The target is arsenite methyltransferase from Desulfovibrio.

Target sequence: MRDINNIVDPPEDLHICFGGGDFRKIGSKMVTFCKEKLDLTPNESVLDIGCGIGRLAFPLLEYLSENGRYEGFDTFPVGVKWCSENITPEFPNFKFQLVDIFNTTYNPYAQTKASEFIFPYEDNTFDLVMLNSVFTHMMPDDIINYLSEIDRVLKDTGRVFVTYFLINKESSELMKSGKSVHDFQKFGIFYTSDPKEPMDAVGYDEHFMFNLFEKYNLKIKEVLYGTWCGHNAGNHQDIVLLTR

Starting minibinder: DEKEKILKLVAGRIVLRFLKNKIYEAKKNGNKEKKKAFKKLYKDMKKAVDKGDFSIENIKKELKEFLKKNGEDYEKFEKEMDRVIKFAKRVLKQ

All structures and outcomes here come from computation, and none has been measured in an experiment.

## Mutant 1: R17K

Swapped into the starting design, the R17K change leaves predicted binding about the same. In helix 1 of the binder, Arg17 hydrogen-bonds to target Tyr106, whereas lysine rests against target Ile16. Some packing elsewhere also goes, so neither it nor the hydrogen bond seems essential. The starting design remains the incumbent.

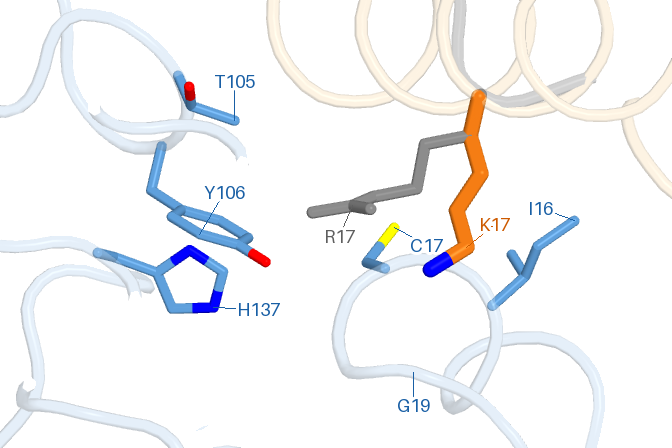
R17K near target Ile16 and Tyr106, with the old side chain in gray, the new one in orange and target residues in blue. Each close-up shows one of several predicted models, with close polar atoms joined by dashes; the description keeps to bonds found in a majority of the models.

## Mutant 2: E80W

The binder is modified through E80W, and its predicted affinity falls. Glu80, in helix 4, lies against target Ile16. Tryptophan keeps that contact and reaches target Asp13, hydrogen-bonding to its backbone, but binder Lys20 loses its salt bridge to target Asp200. The bulky ring may shift how the binder sits, at a cost that outweighs the local gain. The change is dropped.

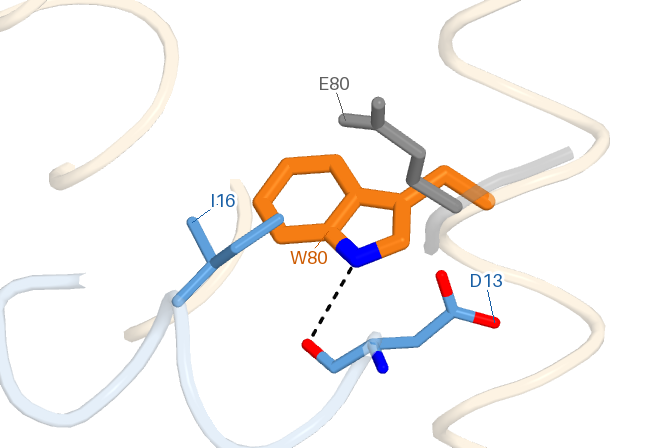
E80W beside target Asp13 and Ile16.

## Mutant 3: D50R/E80D/F87L

In the predictions, D50R/E80D/F87L appears to boost binding. Asp50 in helix 2 only grazes target Tyr109, while arginine forms a salt bridge with target Glu197. Binder Lys46 switches from that glutamate to target Asp194, and binder Lys35 pairs with target Asp183. In helix 4, Asp80 still meets target Ile16, and Leu87 keeps target Leu14 while giving up the phenylalanine's contacts with target Pro11 and Trp82.

Turning a negative charge positive beside an acidic patch plausibly helps, though no change is tested alone. This mutant becomes the incumbent.

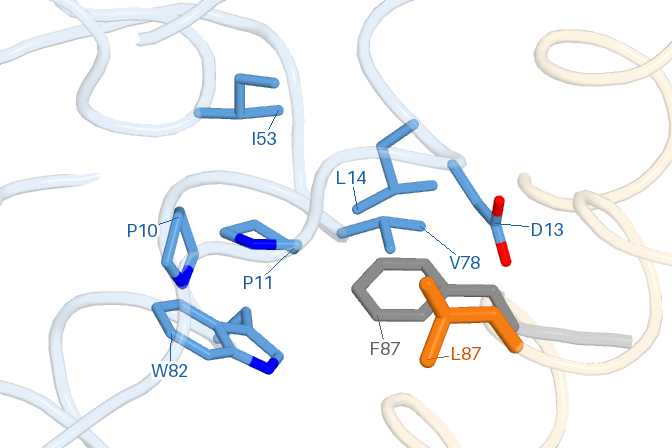
F87L among target Pro11, Leu14 and Trp82.

## Mutant 4: Q94S

The binder bearing Q94S is predicted to engage the target about as tightly as the incumbent does. Its terminal Gln94 only skims target Lys81 and Glu85, whereas serine hydrogen-bonds to Glu85 and the Lys81 backbone. Binder Lys5 loses touch with target Tyr109. Bonds at a chain end may be too mobile and exposed to add much, and Gln94 stays.

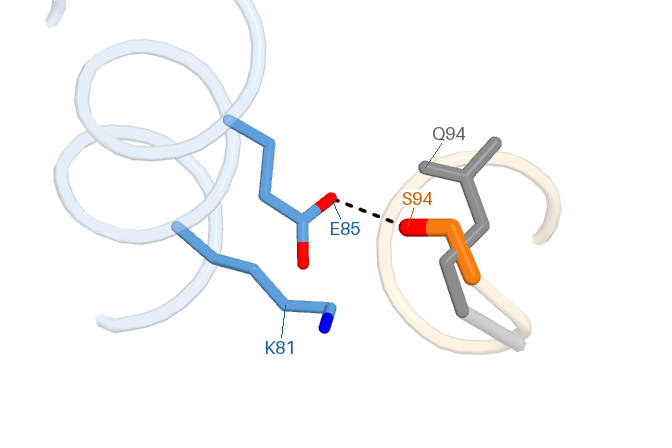
Q94S beside target Lys81 and Glu85.

## Mutant 5: I14A/K43H/G52N

Introduced into the incumbent, I14A/K43H/G52N strengthens predicted binding. Binder Ile14 touches target Ile16 and Cys17, and alanine retains only Ile16. Binder Lys43 has no lasting partner, but histidine lies against target Asp194 and Lys196 and hydrogen-bonds to the aspartate. In a binder loop, Asn52 nestles against target Tyr109, replacing the glycine's backbone hydrogen bond.

Elsewhere, hydrogen bonds form to target Phe18, Val181 and Thr105, while the salt bridges that binder Lys35 and Lys46 gained in mutant 3 disappear. A mostly neutral histidine may suit this mixed-charge spot better than lysine, but its share of the gain is unknown. All three changes are carried forward.

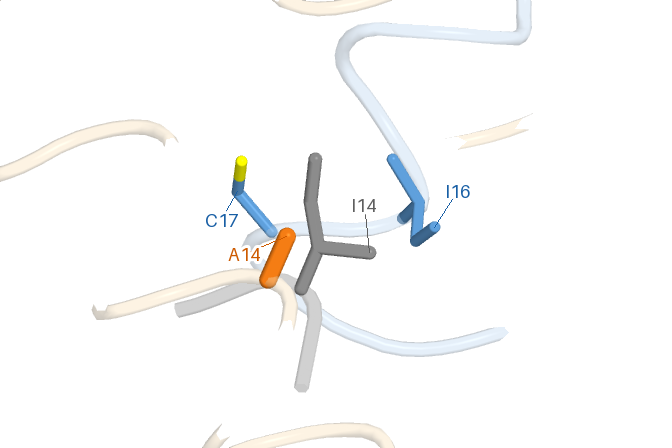
I14A next to target Ile16 and Cys17.

## Mutant 6: R17Q

With R17Q, the binder's computed affinity holds steady. Its Arg17 contacts target Ile16 and Phe18 and hydrogen-bonds to the Phe18 backbone. Glutamine gives up the bond and settles along target Cys17, Phe18 and Gly19. Together with R17K, this suggests that the position needs neither arginine nor a positive charge. The incumbent is unchanged.

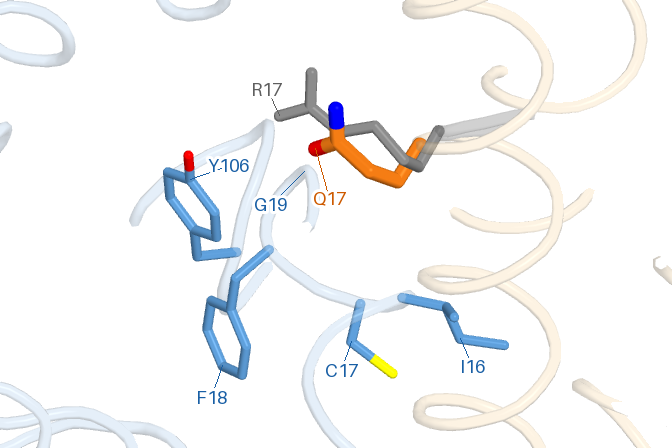
R17Q alongside target Ile16, Cys17, Phe18 and Gly19.

## Mutant 7: K27E/R83V/L87I

As modelled, K27E/R83V/L87I appears to compromise binding. Lys27 in helix 1 forms a salt bridge with target Asp183 and hydrogen-bonds to the backbone of target Ser180 and Val181. Glutamate loses these and puts a negative charge near the aspartate. In helix 4, Val83 still touches target Asp13 but cannot keep the arginine's salt bridge, and Ile87 trades target Pro11 for Asp13 while holding Leu14.

Lost charge pairing and new repulsion are the likely causes, though the changes are not separated. None is kept.

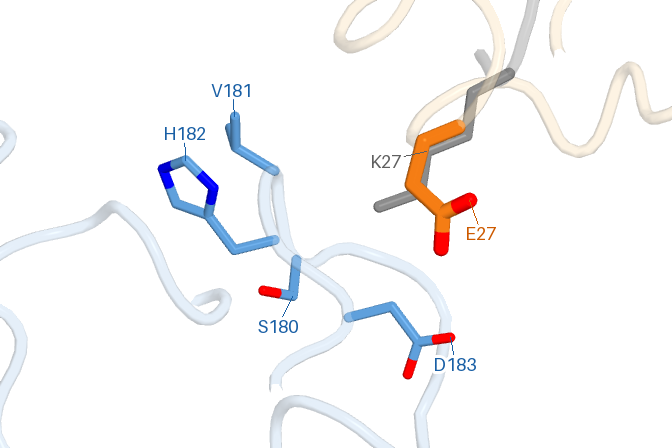
K27E near target Ser180, Val181 and Asp183.

## Mutant 8: L9I/R13Y/Y42E

The binder carrying L9I/R13Y/Y42E is expected to engage the target far less tightly than the incumbent does. Its Tyr42, in helix 2, hydrogen-bonds to target Asp200, whereas glutamate brings like charge close to both Asp200 and Asp194. In helix 1, residue 9 moves from target Pro108 to Tyr109. Binder Tyr13 keeps the arginine's contacts with target Phe18 and Tyr106, adding Cys17, Phe76 and a bond to the Tyr106 backbone.

Hydrogen bonds to target Phe18, Val181 and Thr105 are lost elsewhere. Repulsion at the acidic patch is a plausible explanation, but the helix 1 changes may contribute. The incumbent stands.

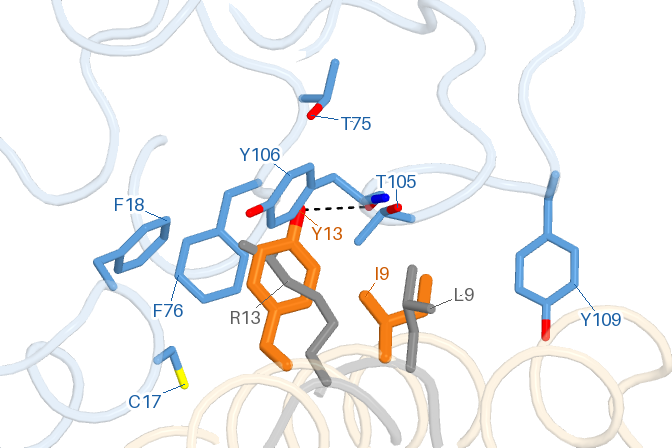
R13Y and L9I with target Cys17, Phe18, Phe76, Tyr106 and Tyr109.

## Mutant 9: Y42R

Swapped into the incumbent, Y42R does not appreciably alter predicted binding. Arginine replaces the tyrosine's hydrogen bond to target Asp200 with a salt bridge. Other contacts come and go, and binder His43 loses its hydrogen bond to target Asp194, so gains and losses may cancel. The site seems to accept either a neutral donor or a positive charge. Tyr42 stays in the binder.

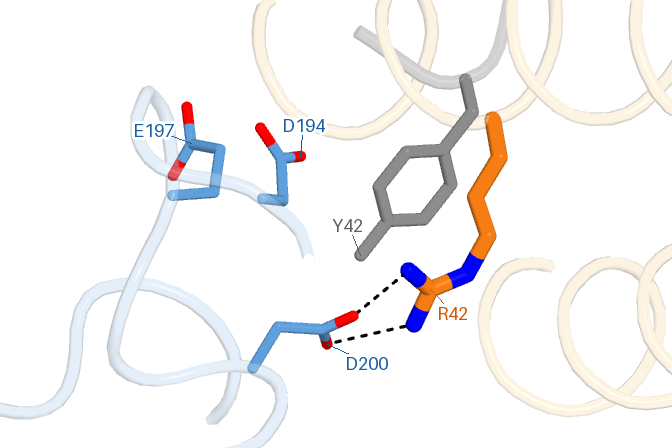
Y42R near target Asp194, Glu197 and Asp200.

## Mutant 10: R13K

The binder is altered through R13K, and its modelled affinity stays level. Its Arg13 lies against target Phe18 and Tyr106, while lysine meets target Cys17 and Phe76 and hydrogen-bonds to the Tyr106 backbone. Both side chains offer a flexible hydrocarbon stem and a positive tip, which may be why either fits among these rings. The change is not retained.

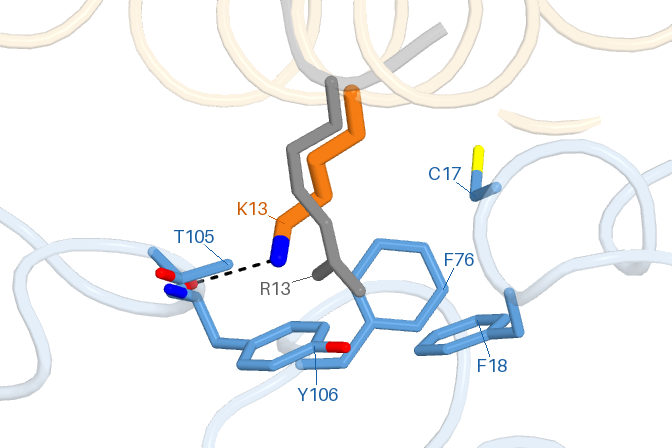
R13K among target Cys17, Phe18, Phe76 and Tyr106.

## Mutant 11: V84A

By the computation, V84A appears to improve binding. Val84 in helix 4 touches target Asp13 and Ile16, whereas alanine sits against target Leu14. The gain comes even though binder Lys27 loses its hydrogen bond to the backbone of target Val181. Here a single change earns the credit, perhaps because removing a branched side chain lets helix 4 seat more comfortably on the target helix. This mutant becomes the incumbent.

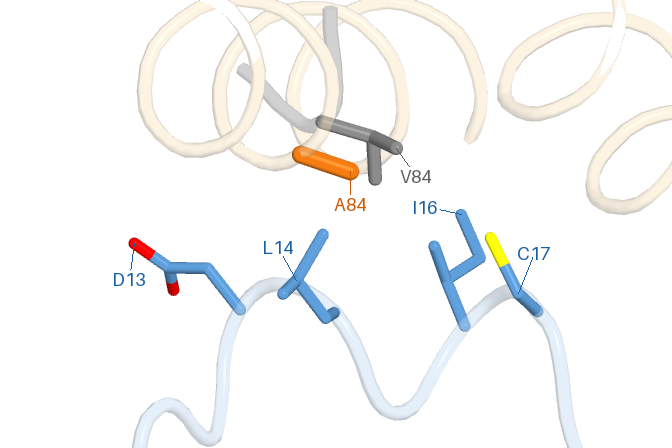
V84A facing target Asp13, Leu14 and Ile16.

## Mutant 12: K46I/R83K/Q94S

The binder bearing K46I/R83K/Q94S is predicted to hold the target about as tightly as the incumbent does. Its Ile46 preserves the lysine's packing against target Thr105 and Glu197, but not the hydrogen bond to Thr105 or the salt bridges to Glu197 and Asp200. Binder Lys83 touches target Asp13 without the arginine's salt bridge, and binder Ser94 again bonds to target Lys81 and Glu85.

New hydrogen bonds to the backbone of target Cys17 and Asp200 might compensate, but the contacts do not clearly explain why the losses cost so little. The changes are set aside.

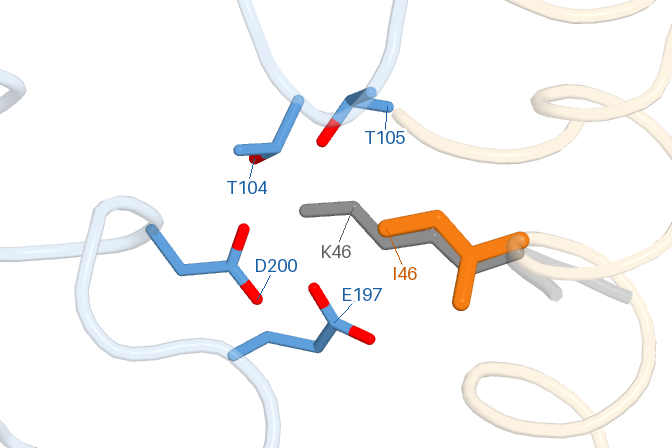
K46I near target Thr105, Glu197 and Asp200.

## Mutant 13: K5Q/Y24D/K28M

Placed in the incumbent, K5Q/Y24D/K28M makes little difference to predicted binding. All three sit in helix 1. Gln5 mostly loses the lysine's contact with target Tyr109, Asp24 touches target Val181 as the tyrosine does, and Met28 reaches target Ser180 and Val181, where lysine has no stable partner. These positions may be tolerant, or their effects may offset one another. The incumbent stays.

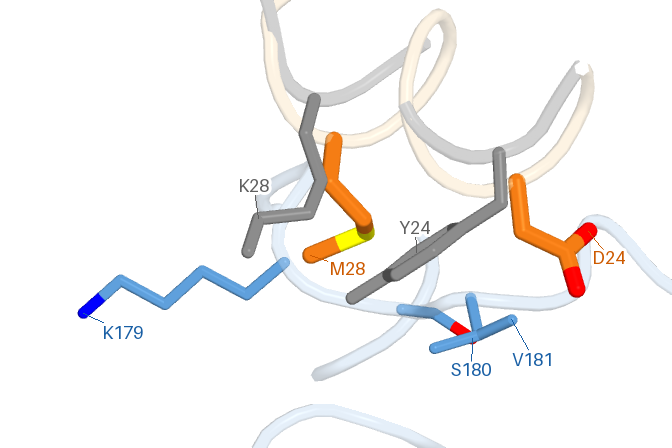
K28M and Y24D beside target Ser180 and Val181.

## Mutant 14: V10K/R13F/V49M

When the binder is modified through V10K/R13F/V49M, its predicted affinity falls sharply. Its Val10 rests on target Phe76, but lysine turns to target Cys17. Binder Phe13 touches target Thr105 and Tyr106, losing the arginine's contacts with Cys17 and Phe76 and its bond to the Tyr106 backbone. Binder Met49 keeps the backbone hydrogen bond to target Tyr109.

Some helix 4 packing is lost too. Uncovering target Phe76 and placing a charge at a nonpolar site probably hurt, though no single change can be blamed. The mutant is discarded.

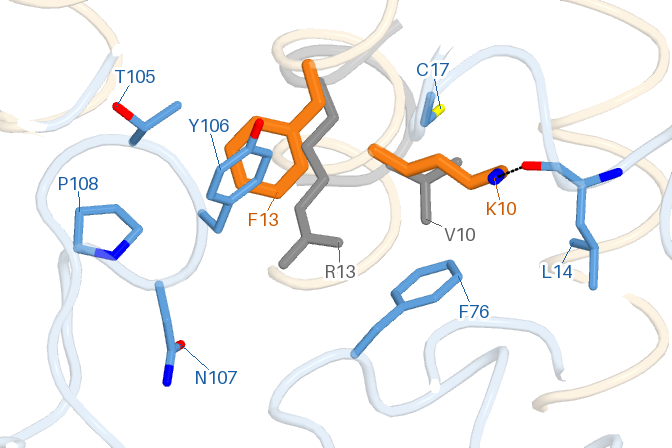
R13F and V10K with target Cys17, Phe76, Thr105 and Tyr106.

## Mutant 15: I6W/F54A/V91A

In the predictions, I6W/F54A/V91A appears to compromise binding severely. Val91 in helix 4 fits against target Val78, Lys81 and Trp82, and alanine reaches only Trp82. Trp6 in helix 1 keeps the isoleucine's contact with target Pro77 and extends to target Leu98. Binder Phe54, in a loop, only brushes target Tyr109, and alanine makes no consistent contact.

Thinner packing at position 91, crowding at 6 or lost support for the binder's own fold at 54 could each contribute. None of the changes is carried forward.

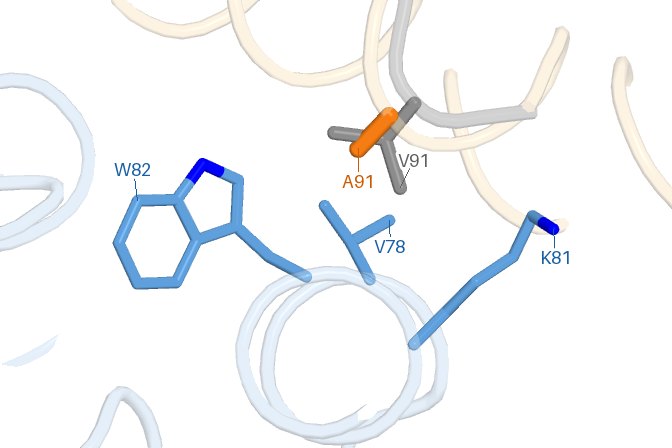
V91A facing target Val78, Lys81 and Trp82.

## The final design

The best design is mutant 11, which carries I14A/K43H/D50R/G52N/E80D/V84A/F87L. It is predicted to bind far better than the start, and its interface is modelled with confidence.

Final sequence: DEKEKILKLVAGRAVLRFLKNKIYEAKKNGNKEKKKAFKKLYHDMKKAVRKNDFSIENIKKELKEFLKKNGEDYEKFEKDMDRAIKLAKRVLKQ

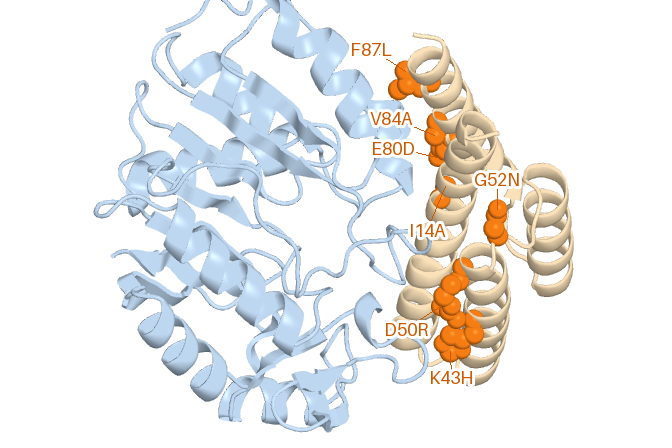
The final complex, with the target in pale blue, the binder in pale orange and side chains that differ from the start as orange spheres.

## What the target wants

The predictions favor moderately sized nonpolar side chains at binder positions 6, 9 and 10, against target Pro77, Pro108 and Phe76. Binder Leu87, Ala88, Val91 and Leu92 similarly cover target Pro11, Leu14, Val78 and Trp82. Alanine is preferred over valine at binder position 84, the only gain traced to a single change, and also fits at 14. Position 13 takes arginine or lysine.

Facing the target's acidic residues, the predictions favor positive charges or hydrogen-bond donors: binder Lys27 for Asp183, His43 for Asp194, Arg50 for Glu197, Arg83 for Asp13, and tyrosine or arginine at 42 for Asp200. Not every polar contact seems necessary, since binder positions 17 and 94 tolerate changes alone, and 46 and 83 do so in one combination.

The predictions argue against tryptophan at binder position 80. On the less certain evidence of combined changes, they also disfavor acidic residues at 27 or 42, aromatic rings at 13, a charge at 10, extra bulk at 6, and trimming 54 or 91 to alanine.